Target, a bacterial tetratricopeptide TPR_2 repeat protein: MKGYRGVFSKMGENLLERYVEDLLKELQEKPNDVDLMMKLGVAYVRLKKIEEARNIYKKLKELDPHKAKELLDMIYEL

Starting binder, a nanobody (VHH): QLQLVESGGGLVQAGGSLRLSCTASGRSLYSGWFRQGPGKEREFVARIENVLGGTYYADSVKGRFTISRDNAKNTLYLQMNSLKSEDTAVYYCAASNSLKEAPPEVYDSWGKGTRVTVSS

Predicted starting complex, target first:
């Protein structure tokens, strides 16, 4: 019974991790792209990688405080 | 695969400091340090996410070691302070494009290692 959630969650987690890797590659080429940063921050929250999400918040608040606040709210809702 | 070349290893007294360097032939998403002590398996020490600068440390080195990088030189650093005899190991630089954190098998590029010996 517990294995069903674990298996399904593991597959979804792997896809989300690949998405993060792709976003990081794009951000390497576009280092101040706030839309990429926000997508990455949300993906980190979904992966429960809160320190990484907070690191994005710190960078994002210097560029787009409104998106930064949205991300911060998501971090604390977990 | 990237070519990775470590330097900065040597003999140091306990309580002392050393700085390791690793020059890479190109870019990656993650860079890290691993070490292998006598009779032990290779273990994770620290890693840095190369795009946004997030850092991760093994519990055994937190507060004593600092990972950093110079993107312009494609160079990774490990500042090792308050060294202990338990830190004696061959230190390896590694690179990966995988989000997976600690397992050595997710790193696809490795240096040859640099030896650090901490004497008491």
């Amino acid at each position: 019974m517990k294995g069903y959630r674990g298996v399904f969650s593991k597959m979804g987690e792997n896809l989300l991790e690949r998405y993060v890797e792709d976003l990081l590659k794009e951000l390497q080429e576009k280092p101040n792209d706030v839309d990429l940063m926000m997508k990455l921050g949300v993906a980190y929250v979904r992966l429960k990688k809160i320190e990484e999400a907070r690191n994005i918040y710190k960078k994002l608040k210097e560029l787009d405080p409104h998106k930064a606040k949205e991300l911060l709210d998501m971090i604390y809702e977990l | 695969q990237l070519q990775l070349v470590e330097s900065g290893g040597g003999l140091v007294q306990a309580g002392g400091s050393l700085r390791l360097s690793c020059t890479a032939s190109g870019r990656s998403l993650y860079s890290g340090w691993f070490r292998q002590g006598p009779g032990k398996e290779r273990e994770f020490v620290a890693r840095i996410e190369n795009v946004l600068g997030g850092t991760y440390y093994a519990d055994s080195v937190k507060g004593r070691f600092t990972i950093s990088r110079d993107n312009a030189k494609n160079t990774l650093y490990l500042q090792m302070n308050s060294l202990k005899s338990e830190d004696t190991a061959v230190y390896y630089c590694a690179a990966s494009n995988s989000l997976k954190e600690a397992p050595p098998e997710v790193y696809d590029s490795w240096g040859k290692g640099t030896r650090v010996t901490v004497s008491s």

The site is largely helical. The target offers nonpolar side chains such as Leu24, Leu27 and Ile56, among charged ones such as Glu17, Glu21, Lys25, Lys49 and Glu52. Residues are numbered sequentially along each chain, not by an antibody scheme, and every substitution is in the binder. All structures and outcomes here come from a predictive model, so real binding may differ.

## Arginine at 97

What does Asn97Arg do to the starting design?

Prediction: The variant is expected to bind far more weakly. Binder Asn97 only grazes target Glu21, yet with arginine the nanobody has no reliable placement. The longer side chain may be hard to accommodate. The start remains the working design.

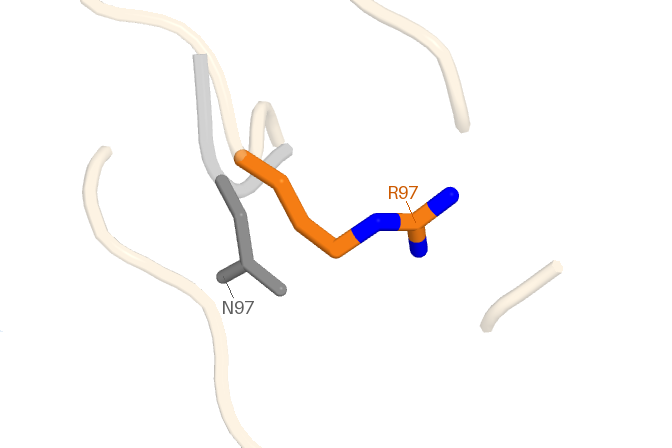
Asn97Arg, with the old side chain gray and the new one orange; target residues, blue in other close-ups, are too distant to be drawn. Only one of the repeated predictions is pictured each time, with dashes for its possible hydrogen bonds; the description keeps to bonds found in a majority of the models.

## Positions 51 and 101

How does Val51Ile + Glu101Asp fare?

Prediction: Much weaker binding is expected, and the pair is dropped. Binder Val51 rests against target Leu24, Leu27 and Gln28, while binder Glu101 forms a salt bridge with target Lys49. With one side chain enlarged and the other shortened, the modelled complex becomes uncertain, and neither substitution can be blamed alone.

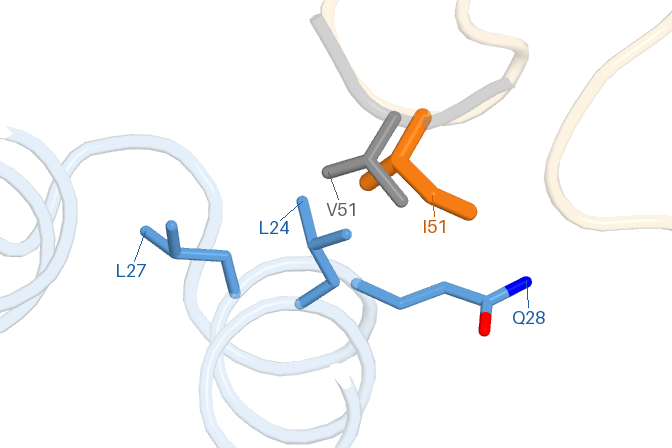
Val51Ile with target Leu24, Leu27 and Gln28.

## Histidine at 51

What follows from Val51His?

Prediction: This variant is predicted to bind far more weakly, so valine stays. No dependable arrangement of the complex emerges. A bulkier, polar ring probably suits target Leu24 and Leu27 less well than valine's compact hydrocarbon.

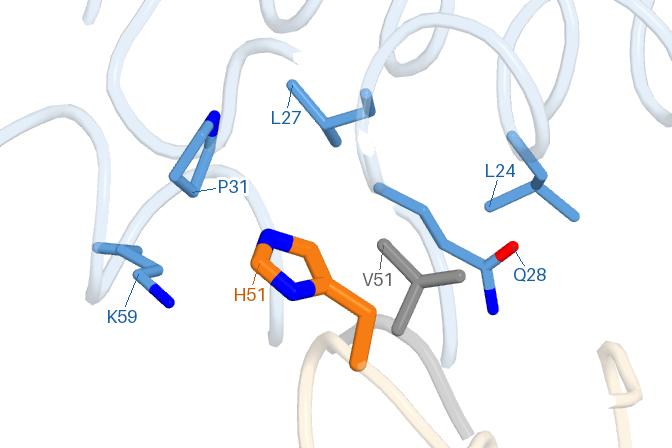
Val51His with target Leu24, Leu27, Gln28, Pro31 and Lys59.

## Phenylalanine at 52

How does Leu52Phe compare with the start?

Prediction: It is predicted to bind more tightly and becomes the working design. Leucine touches target Leu27, Ile56 and Lys59. Phenylalanine keeps these and also reaches target Leu24, Met37 and Leu40, although a backbone hydrogen bond to target Asn55 disappears. The ring appears to fill a hydrophobic pocket more completely.

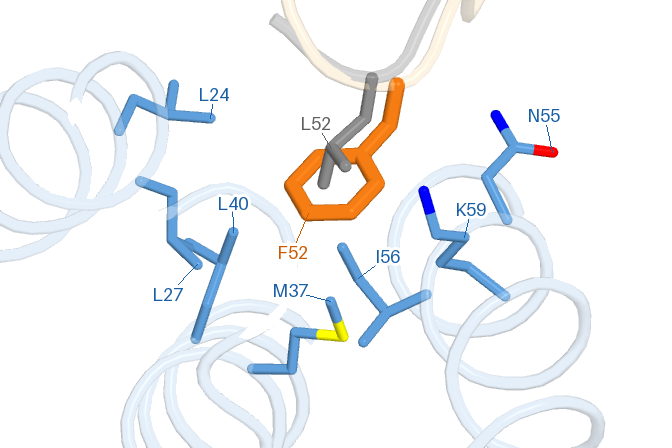
Leu52Phe with target Leu24, Leu27, Met37, Leu40, Asn55, Ile56 and Lys59.

## Glutamate at 30

With binder Phe52 in place, what does Tyr30Glu do?

Prediction: The nanobody is expected to bind much more weakly, and tyrosine is retained. Its ring brushes target Leu24 and Tyr44, whereas glutamate finds no lasting partner. Binder Leu29, Val51 and Tyr56 each lose some packing, and binder Glu49 now lies near the like charge of target Glu52. Adding a charge here seems to unsettle the surrounding interface.

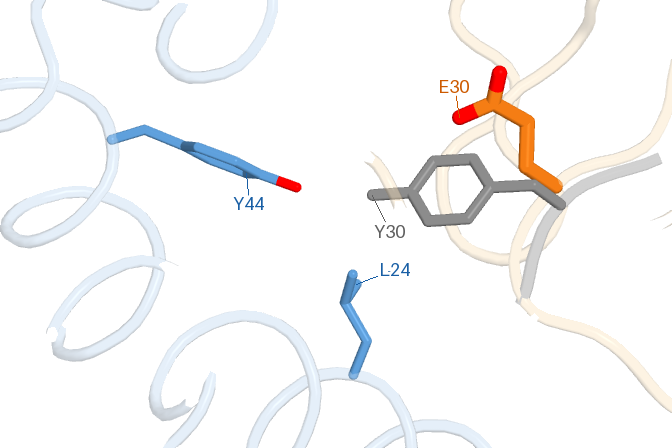
Tyr30Glu with target Leu24 and Tyr44.

## Glutamate at 56

What is the effect of Tyr56Glu?

Prediction: Computed binding is about the same, and the working design stands. Tyrosine lies against target Glu52 and hydrogen-bonds to it, while glutamate makes no persistent contact. Those interactions apparently contribute little overall.

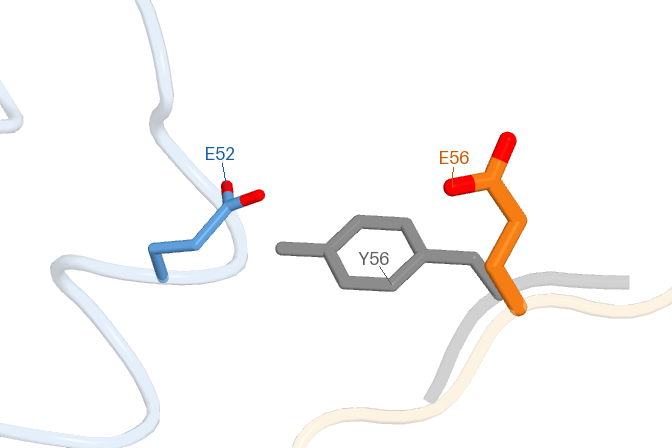
Tyr56Glu with target Glu52.

## Proline at 101

How does the nanobody respond to Glu101Pro?

Prediction: It is predicted to bind more weakly, so glutamate stays. Proline removes a like-charge pairing with target Glu52 but offers no stable contact of its own, and binder Tyr56 stops packing against that same residue. Proline's constraint on the backbone may outweigh any relief from repulsion.

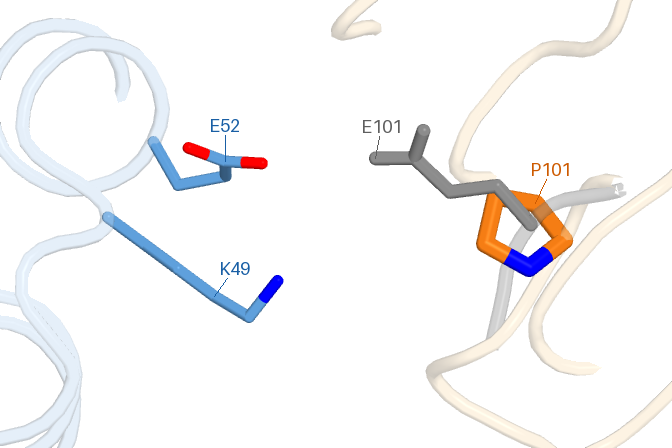
Glu101Pro with target Lys49 and Glu52.

## Aspartate at 49

What happens with Glu49Asp?

Prediction: Far weaker binding is expected, and the variant is set aside. Binder Glu49 packs against target Leu24, whereas the shorter aspartate only skims target Leu24 and Tyr44. Binder Tyr30 settles onto that leucine, but binder Val51 loses target Leu27. Since the charge is unchanged, reach probably matters here.

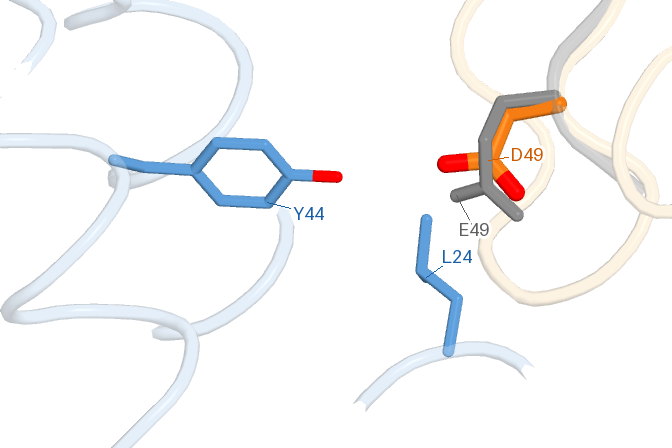
Glu49Asp with target Leu24 and Tyr44.

## Lysine at 29

Does Leu29Lys alter binding?

Prediction: The variant is modelled as binding far more weakly and is not kept. Binder Leu29 nestles among target Glu21, Leu24, Lys25 and Gln28, and with lysine the nanobody cannot be placed with confidence. Although most of these neighbours have polar tips, their carbon stems may favor a nonpolar partner.

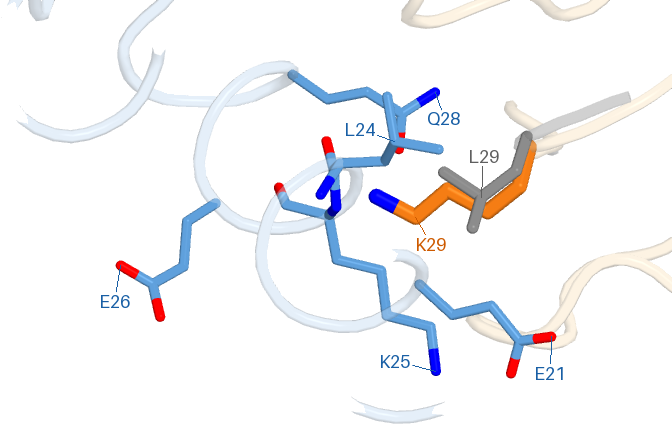
Leu29Lys laid onto the working design's pose, with target Glu21, Leu24, Lys25, Glu26 and Gln28.

## Arginine at 97, with Phe52

What does Asn97Arg do now that the binder carries Phe52?

Prediction: Again it is expected to bind much more weakly, so asparagine remains. Asparagine lightly touches target Glu21 and Lys25. Arginine grazes only the glutamate, forming no salt bridge, and binder Leu29 loses contact with target Gln28. The added bulk may disturb nearby packing.

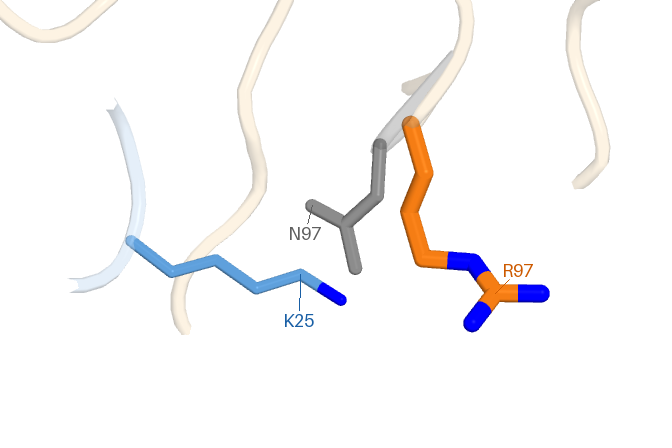
Asn97Arg with target Lys25.

## Tryptophan at 52

How does Phe52Trp fare?

Prediction: With tryptophan, the nanobody is predicted to bind far more weakly. Its position on the target becomes uncertain. The pocket around target Leu27, Met37 and Leu40 seems roomy enough to prefer phenylalanine to leucine, but too tight for a fused double ring. Phenylalanine is retained.

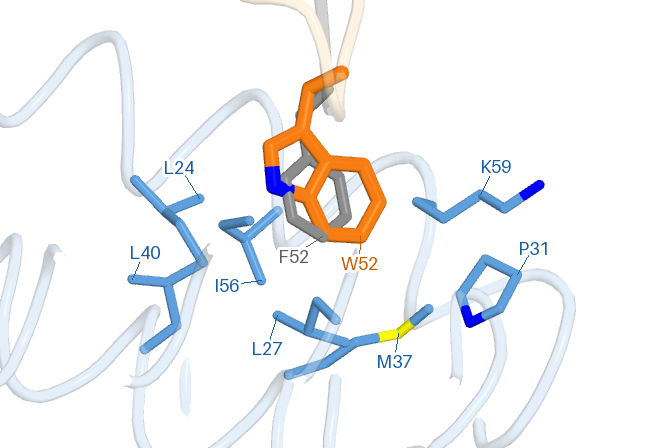
Phe52Trp with target Leu24, Leu27, Pro31, Met37, Leu40, Ile56 and Lys59.

## Isoleucine at 29

What comes of Leu29Ile, an exchange of isomers?

Prediction: The variant is expected to bind more weakly, and leucine stays. Isoleucine preserves contact with target Leu24, Lys25 and Gln28 but misses target Glu21. Branching closer to the backbone probably fits this stretch of helix less well.

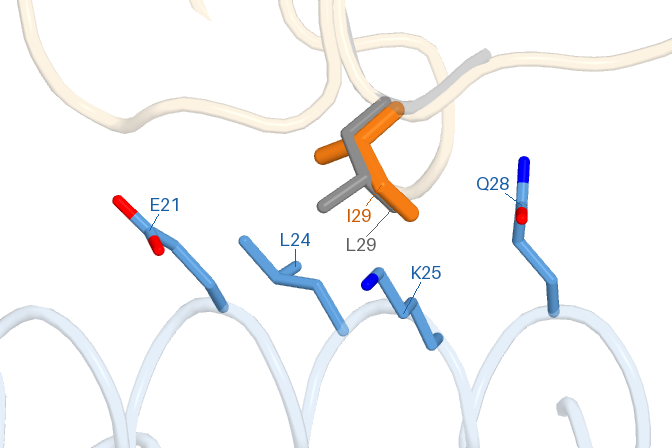
Leu29Ile with target Glu21, Leu24, Lys25 and Gln28.

## Aspartate at 56

How does Tyr56Asp compare with the working design?

Prediction: It is predicted to bind about as tightly and is not adopted. Like glutamate, aspartate gives up the hydrogen bond and packing with target Glu52. Together, the two variants suggest that the interface does not depend on this tyrosine.

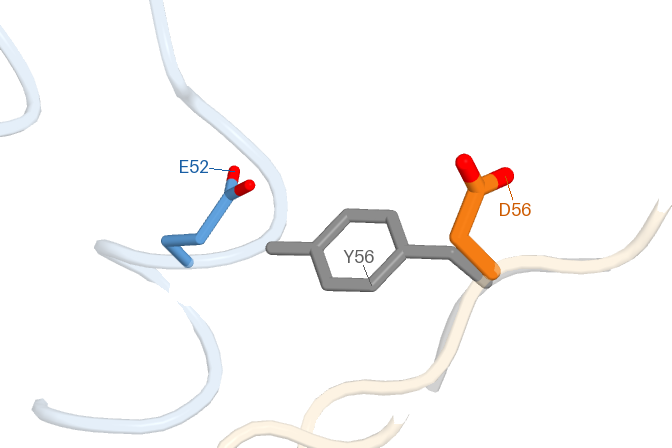
Tyr56Asp with target Glu52.

## Arginine at 29

What does Leu29Arg do?

Prediction: Modelled binding is far weaker, so the working design is unchanged. Leucine's packing around target Leu24 gives way to an unreliable model of the complex. As with lysine, a long, positive side chain seems unsuitable despite the nearby target Glu21.

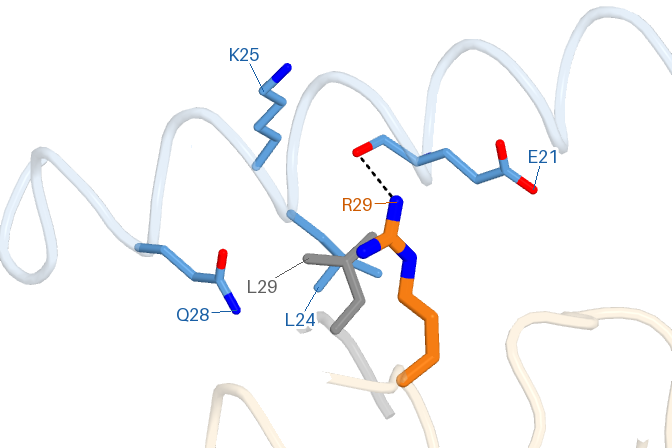
Leu29Arg with target Glu21, Leu24, Lys25 and Gln28.

## Leucine at 49

What is the effect of Glu49Leu?

Prediction: The nanobody is expected to bind much more weakly, and glutamate is kept. Leucine might seem a natural partner for target Leu24, which the glutamate touches, yet no trustworthy placement results. The contacts do not explain why.

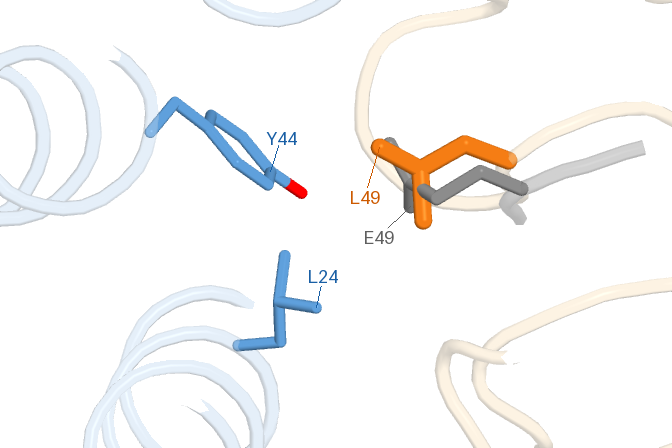
Glu49Leu with target Leu24 and Tyr44.

## Phenylalanine at 30

What happens when Tyr30Phe removes a hydroxyl group?

Prediction: The variant is predicted to bind more tightly, and Phe30 joins Phe52 in the working design. Where tyrosine only brushes target Leu24 and Tyr44, phenylalanine packs against the leucine. Taken with the glutamate result, this suggests a preference for a nonpolar side chain.

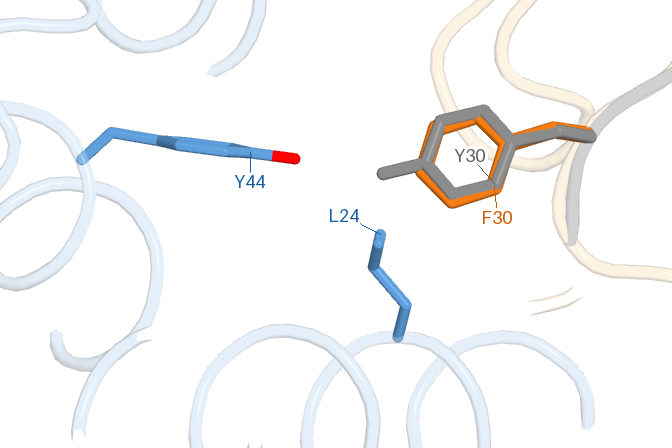
Tyr30Phe with target Leu24 and Tyr44.

## Positions 31 and 51

How does the working design respond to Ser31Thr + Val51Ile?

Prediction: It is expected to bind more tightly, and both substitutions are carried forward. Binder position 31 makes no sustained target contact before or after. Isoleucine meets target Leu24, Leu27 and Gln28 just as valine does, perhaps more snugly, but neither substitution can be credited alone. The earlier pair containing Val51Ile differs in both its partner substitution and its background.

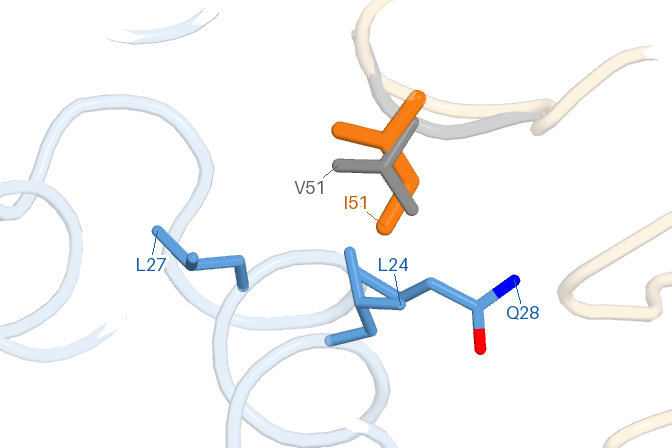
Val51Ile with target Leu24, Leu27 and Gln28.

## Tyrosine at 29

What follows from Leu29Tyr?

Prediction: This variant is predicted to bind far more weakly and is discarded. Leucine fits between target Glu21, Leu24, Lys25 and Gln28, whereas tyrosine leaves the nanobody's placement in doubt. Its ring is probably too large for the space.

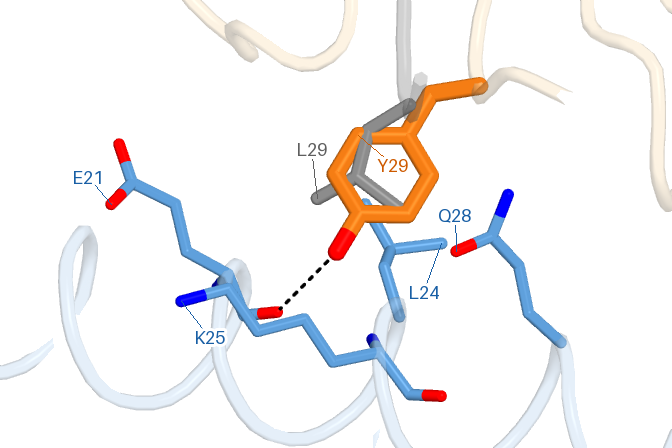
Leu29Tyr with target Glu21, Leu24, Lys25 and Gln28.

## The resulting design

The best design overall carries Tyr30Phe + Ser31Thr + Val51Ile + Leu52Phe. It is predicted to bind far more tightly than the start, with a confidently modelled interface.

Its sequence: QLQLVESGGGLVQAGGSLRLSCTASGRSLFTGWFRQGPGKEREFVARIENIFGGTYYADSVKGRFTISRDNAKNTLYLQMNSLKSEDTAVYYCAASNSLKEAPPEVYDSWGKGTRVTVSS

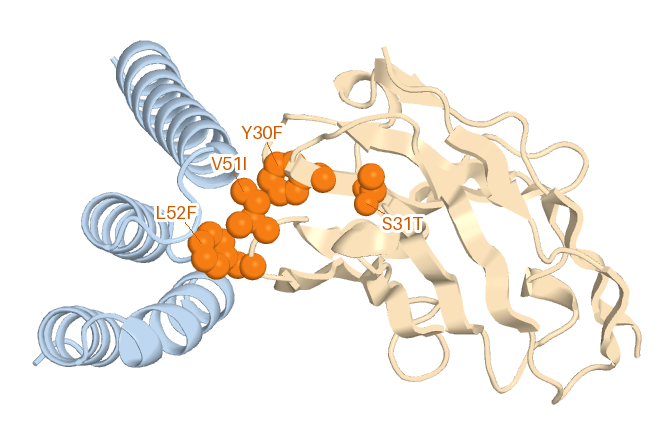
The whole final complex, with the target pale blue, the binder pale orange and the side chains that differ from the start as orange spheres.

## What does this target want from a binder?

The predictions favor closely fitted nonpolar side chains around target Leu24 and Leu27. On the binder, that means leucine at 29, phenylalanine at 30 and 52, and a branched hydrocarbon at 51, where isoleucine is favored in combination with Thr31. They also favor keeping binder Glu49 and Asn97, which end up against target Leu24 and Lys25 respectively.

Around this core, binder Arg27, Lys100 and Glu101 form salt bridges with target Glu29, Glu17 and Lys49, in that order. Binder Ser28 makes a backbone hydrogen bond to target Gln28, and binder Leu99 lies against target Glu17, Val20, Glu21 and Lys49. Of these outer positions only 101 is varied, so the importance of the others is inferred from the structure.

Binder position 56 accepts either acidic residue with little predicted change. Elsewhere on the binder, the predictions argue against positive charge, tyrosine or even isoleucine at 29, glutamate at 30, aspartate or leucine at 49, histidine at 51, tryptophan at 52, arginine at 97 and proline at 101.